Mutations in a minibinder against a bacterial DUF5615 domain-containing protein

The site on this bacterial DUF5615 domain-containing protein poses a mixed chemical problem. A strand rich in arginine lies beside a helical surface bearing both aliphatic and acidic side chains, so a binder meets backbone polar groups, hydrocarbon and charges of both signs within a small area.

The target sequence is: MTPTARLLLDQGLPRSAAERLRAAGVDATHVAELGMWAALDEEILERARQSGQVVVTLDADFHALLAVAGASAPSVLRLRVERLNGDACAKLILDVLAGCGAELVAGAAATADLTRVRLRRLPLTDHGS

The starting minibinder, of 63 residues, is: EREEKRRIVDFKKREAWRIADFLRSVGGAHTLEIRQDMKTLATKITLEIPEDALRRLERILAQ

In silico complex, binder last:
């Protein structure tokens, strides 16, 4: 049995996306529900690592932080989409989980838009300098 | 480009991921990337293994 990804959505995503993901059976939490609405990216990453969660974000900074730290966890799914409502965000996330959920559980930096998903296995060992 | 340092292979995602796990366990350098079309599910997998890591892997497998 393959473990199902558990999600932590950052401040950039609609709170209603977490609600819709939960209605679809996904263990999803929005940082605002944890009182972390003002949390730094590093704090969100550490919470997700400790809790075994995948961070979902619109922001490229989370992948950069994983690369600098040479981290094997947590996985980060970055959505490269313009302001989608909670329904559309949840649908995109569900589509990503259906295709690449196992990889996200195992440790990956992923980017998705409406047409494709790209994943790289963690750690990100390619130094940018 | 460096053909000896890169292989694009027709693996299923699970197989490529297991090879990467093995390489990590024996200290073999590698990069694994997966690209998937969201509608067709067509998948391209790139597993890049530097030449020295590939030679070490080949010796282990030939034992």
């Amino acid at each position: 049995m393959t473990p199902t990804a558990r999600l932590l959505l950052d401040q950039g995503l609609p709170r209603s996306a977490a609600e819709r993901l939960r209605a679809a059976g996904v263990d999803a939490t929005h940082v605002a529900e944890l009182g972390m609405w003002a949390a730094l990216d590093e704090e969100i990453l550490e919470r997700a690592r400790q809790s075994g969660q995948v961070v979902v974000t619109l922001d490229a900074d989370f992948h950069a932080l994983l690369a600098v730290a040479g981290a094997s966890a947590p996985s980060v799914l970055r959505l490269r989409v313009e302001r989608l409502n909670g329904d559309a965000c949840a649908k995109l996330i569900l589509d990503v989980l259906a295709g690449c959920g196992a990889e996200l559980v195992a440790g990956a930096a992923a980017t998705a838009d409406l047409t494709r998903v790209r994943l790289r296995r963690l750690p990100l060992t390619d130094h940018g300098s | 480009e460096r053909e000896e340092k890169r292989r694009i292979v027709d693996f299923k995602k699970r197989e490529a991921w297991r090879i990467a796990d093995f390489l990590r366990s024996v200290g073999g350098a590698h990069t694994l990337e997966i690209r998937q079309d969201m509608k067709t599910l067509a998948t391209k997998i790139t597993l890049e293994i530097p030449e020295d890591a590939l030679r070490r892997l080949e010796r282990i497998l030939a034992q």

All structures and changes in binding are computed by a model that assesses predicted interfaces, and none is measured. Each step mutates the template, meaning the best design so far. Mutations always refer to the binder, and target residues are marked as such.

In step 1, K13H+I34M is predicted to impair binding. In the template, K13 of the first helix hydrogen-bonds to the backbone of target G99, strand residue I34 pairs with target L119, and both rest against target E103. Histidine is shorter than lysine and mostly neutral, while methionine is more flexible than isoleucine. The variant has no reliable placement, and the two effects cannot be separated.

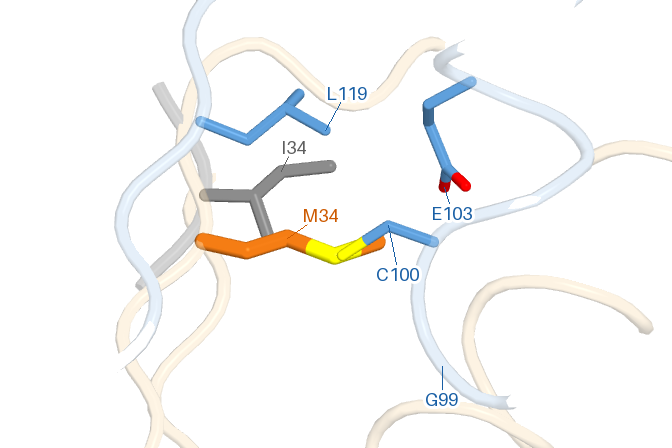
I34M is shown with target G99, C100, E103 and L119, with the old side chain gray, the new one orange and target residues blue. The close-ups each come from a single predicted structure, whose polar contacts are dashed; the text goes by what most predictions agree on, which may be fewer bonds.

Step 2, Q36H, is predicted to impair binding severely. Q36 lies on the binder strand and pairs with target V117 through the backbone. Histidine could in principle keep that bond, so its ring may fit poorly, although the modelled complex is too uncertain to show this.

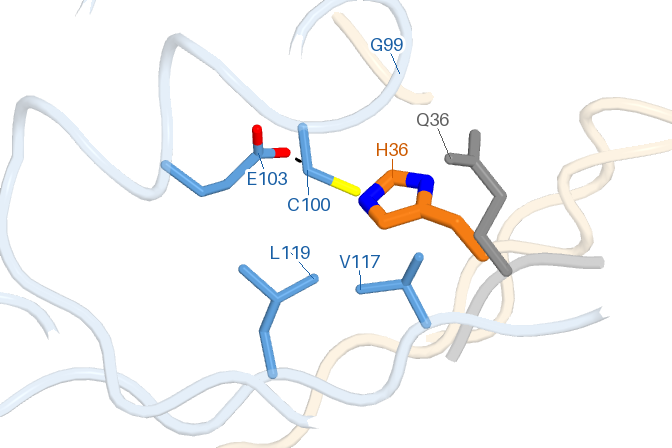
Q36H is shown with target G99, C100, E103, V117 and L119.

Q36W, in step 3, is likewise predicted to impair binding greatly. No dependable pose shows whether the pairing with target V117 survives. The bulky indole may be hard to accommodate between the target's strand and helix.

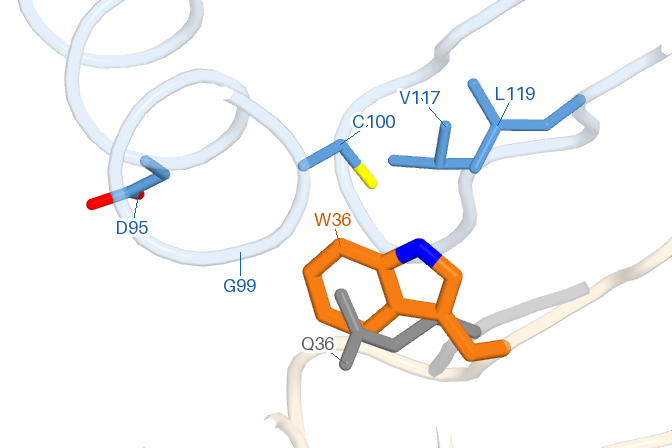
Q36W is shown with target D95, G99, C100, V117 and L119.

Step 4 introduces M38V, which is predicted to impair binding sharply. From a loop, M38 lies against target D95, V96, T115, R116 and V117, and shares a backbone hydrogen bond with target T115. The variant cannot be placed with confidence, but short, branched valine probably lacks the reach to cover this patch.

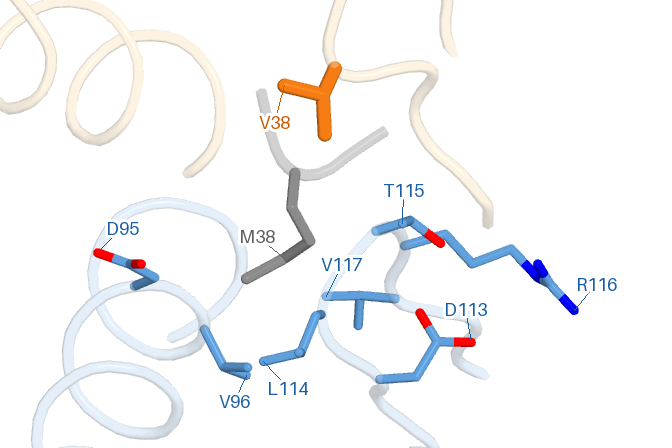
M38V is laid onto the template's pose beside target D95, V96 and D113 to V117.

With D21Q, step 5 is predicted to impair binding strongly. D21, on the first helix, forms a salt bridge with target R121. Glutamine remains polar but has no charge, which may explain why no clear binding mode emerges.

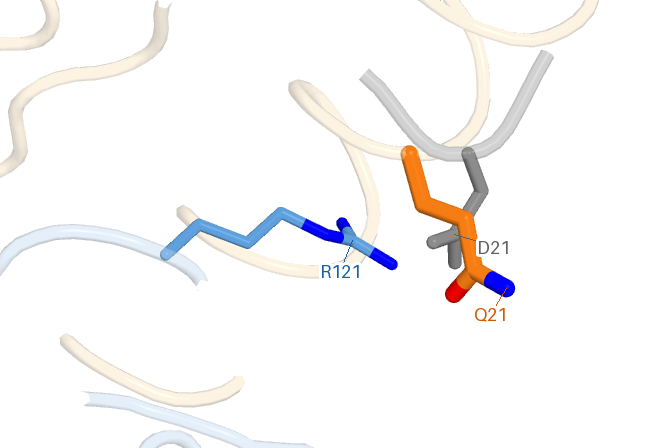
D21Q is laid onto the template's pose beside target R121.

In step 6, R24S is predicted to impair binding markedly. R24, on the same helix, hydrogen-bonds to the backbone of target L122 while holding its positive charge near target R121. Serine removes that repulsion, yet the variant has no trustworthy pose. In this template, losing the hydrogen bond may outweigh the relief.

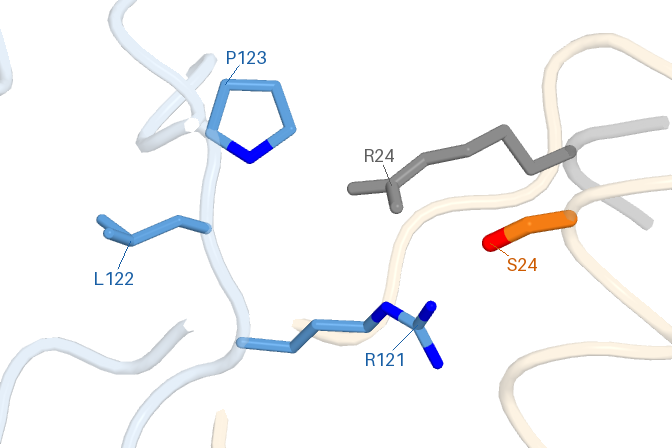
R24S is laid onto the template's pose beside target R121, L122 and P123.

Step 7, M38N, is predicted to impair binding heavily. A short polar amide replaces the methionine lying against target V96 and V117, and the binder's position becomes uncertain. Together with the valine result, this suggests that both length and nonpolar character matter.

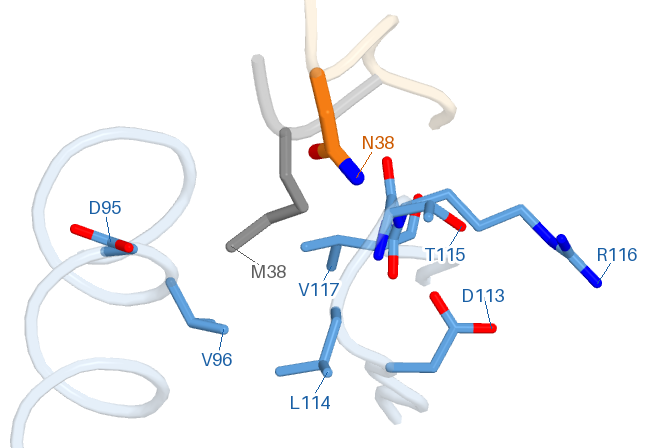
M38N is laid onto the template's pose beside target D95, V96 and D113 to V117.

D21L follows in step 8 and is predicted to impair binding severely. Leucine cannot form the salt bridge with target R121, and no convincing complex results. Since polar and nonpolar neutral replacements both fare badly, the charge of D21 is probably what counts.

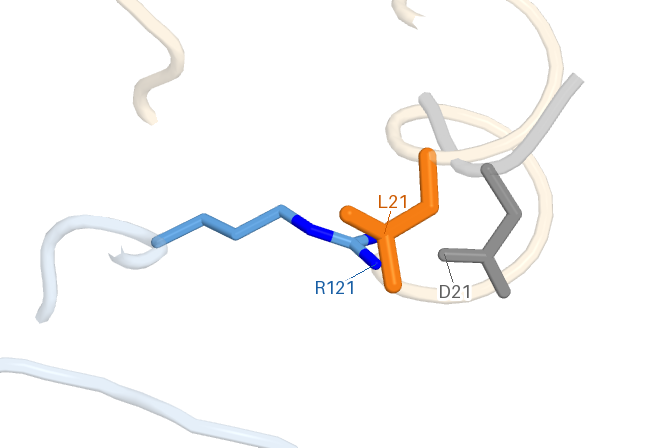
D21L is laid onto the template's pose beside target R121.

In step 9, R56K is predicted to improve binding, and the variant becomes the template. Neither side chain at this second-helix position contacts the target consistently. Elsewhere, binder R6 gains a hydrogen bond to the backbone of target A98, and binder H30 gains one to target R121. The contacts do not explain how this conservative exchange brings those about.

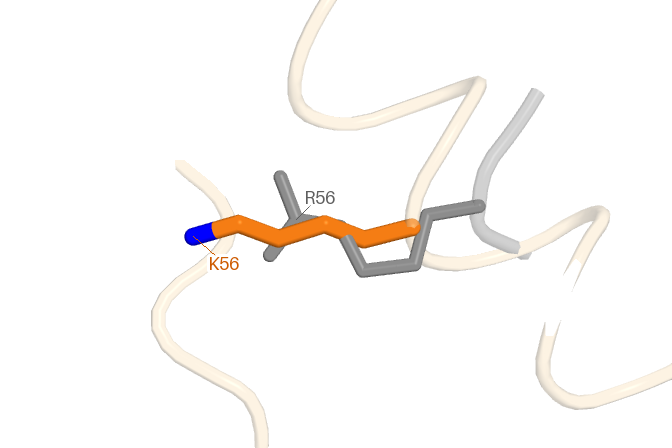
R56K is shown with no target residue close enough to draw.

Step 10, R35E, is predicted to improve binding and is carried forward. R35, on the binder strand, lies against target R118, bringing two positive charges together. Glutamate keeps the packing and reverses the charge, which plausibly suits this basic surface. Nearby, binder T31 gains contact with target R120, while binder E33 loses contact with target R118.

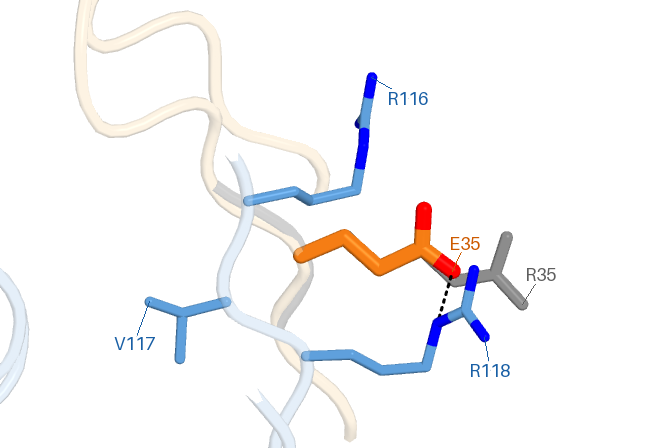
R35E is shown with target R116, V117 and R118.

The pair D10T+G27Y, in step 11, is predicted to impair binding greatly. Helical D10 only grazes target G99, as loop residue G27 does target G128, and the variant's placement is unresolved. Such slight contacts explain little. Tyrosine might strain a loop shaped around glycine, but neither mutation is tested alone.

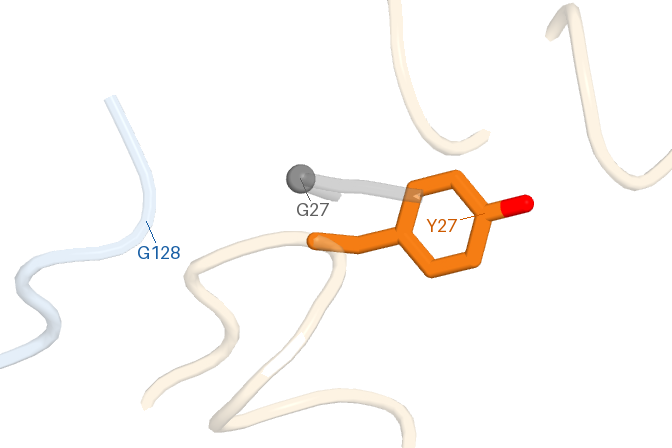
G27Y is laid onto the template's pose beside target G128.

In step 12, E35S is predicted to leave binding about unchanged, and the template keeps E35. Packing against target R118 gives way to a hydrogen bond with target R116. That a neutral residue serves about as well suggests that step 10 owes more to removing arginine than to adding a negative charge.

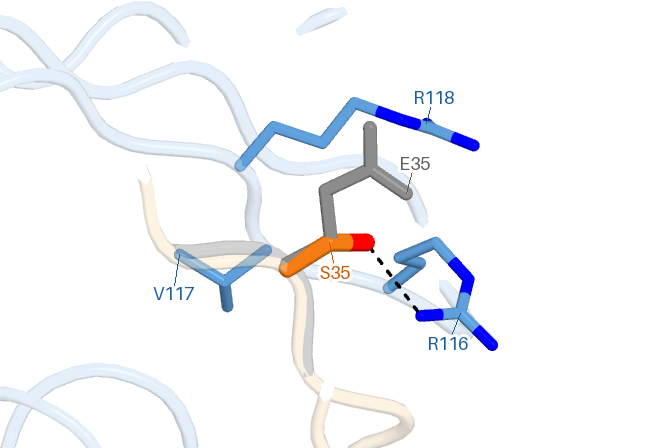
E35S is shown with target R116, V117 and R118.

Step 13 makes Q36I, which is predicted to impair binding. The backbone hydrogen bond with target V117 persists, so the contacts do not account for the loss. Although isoleucine generally suits strands, all three replacements point to a preference here for a flexible, polar side chain like glutamine's.

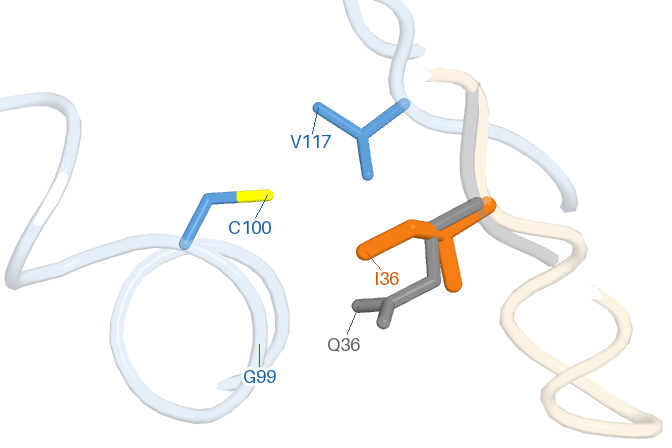
Q36I is shown with target G99, C100 and V117.

R6N, in step 14, is predicted to impair binding. R6 reaches from the first helix to the backbone of target A98, whereas asparagine, probably too short, makes no lasting contact. Binder M38 also loses its packing against target V117.

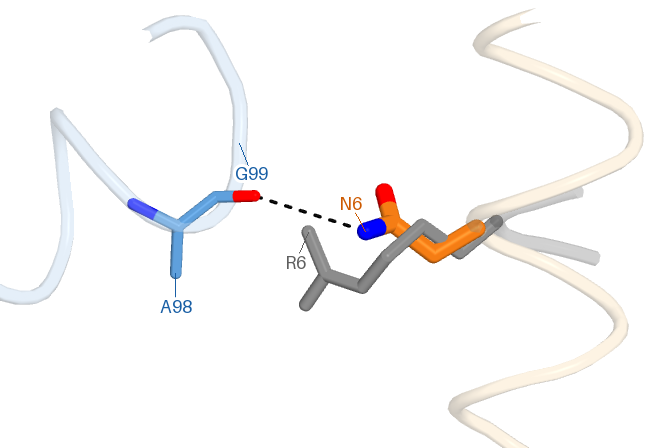
R6N is shown with target A98 and G99.

In step 15, T31D is predicted to impair binding. On the binder strand, threonine's packing against target R120 becomes a salt bridge, but binder E33 loses its own bridge to that arginine. Binder H30 loses its hydrogen bond to target R121, and binder W17 trades contact with target L119 for a backbone hydrogen bond with target R121. The new carboxylate seems to compete for a partner already engaged, at a net cost.

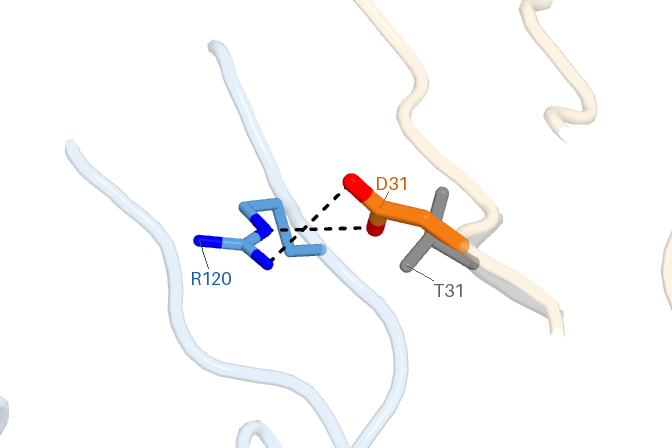
T31D is shown with target R120.

Step 16, E1S+R24S, is predicted to improve binding, and both mutations are kept. Position 1 has no persistent target contact before or after. S24 hydrogen-bonds to target R121, replacing a close approach of like charges. Yet R24S alone is strongly unfavorable in step 6, so its effect appears to depend on context. E1S, the inherited R56K and R35E, or some combination could make the difference, and no variant distinguishes them.

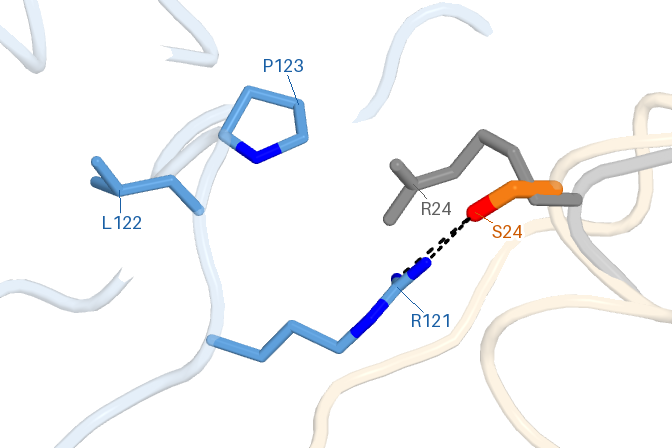
R24S is shown with target R121, L122 and P123.

The best design overall carries E1S+R24S+R35E+R56K. It has a confidently modelled interface and is predicted to bind far better than the start.

Its sequence is: SREEKRRIVDFKKREAWRIADFLSSVGGAHTLEIEQDMKTLATKITLEIPEDALRKLERILAQ

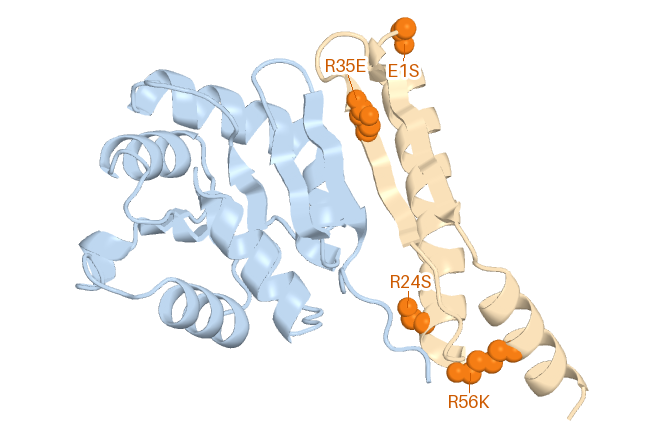
The final complex is shown with the target pale blue, the binder pale orange and side chains that differ from the start as orange spheres.

The predictions favor a binder strand whose L32, I34 and Q36 pair through the backbone with target R121, L119 and V117, followed by a long, flexible, nonpolar M38 over the patch around target V96. Along the first helix, they favor a far-reaching donor at R6 and a negative charge at D21, while K13 and W17 lie against target E103. The target's arginines are met by acidic or small polar binder residues: E33, glutamate or serine at 35, and serine at 24, the last supported only alongside the other retained mutations. The predictions disfavor arginine at 35, rings or a β-branch at 36, shorter side chains at 6 or 38, a neutral residue at 21, and an acid at 31 that may compete with E33 for target R120.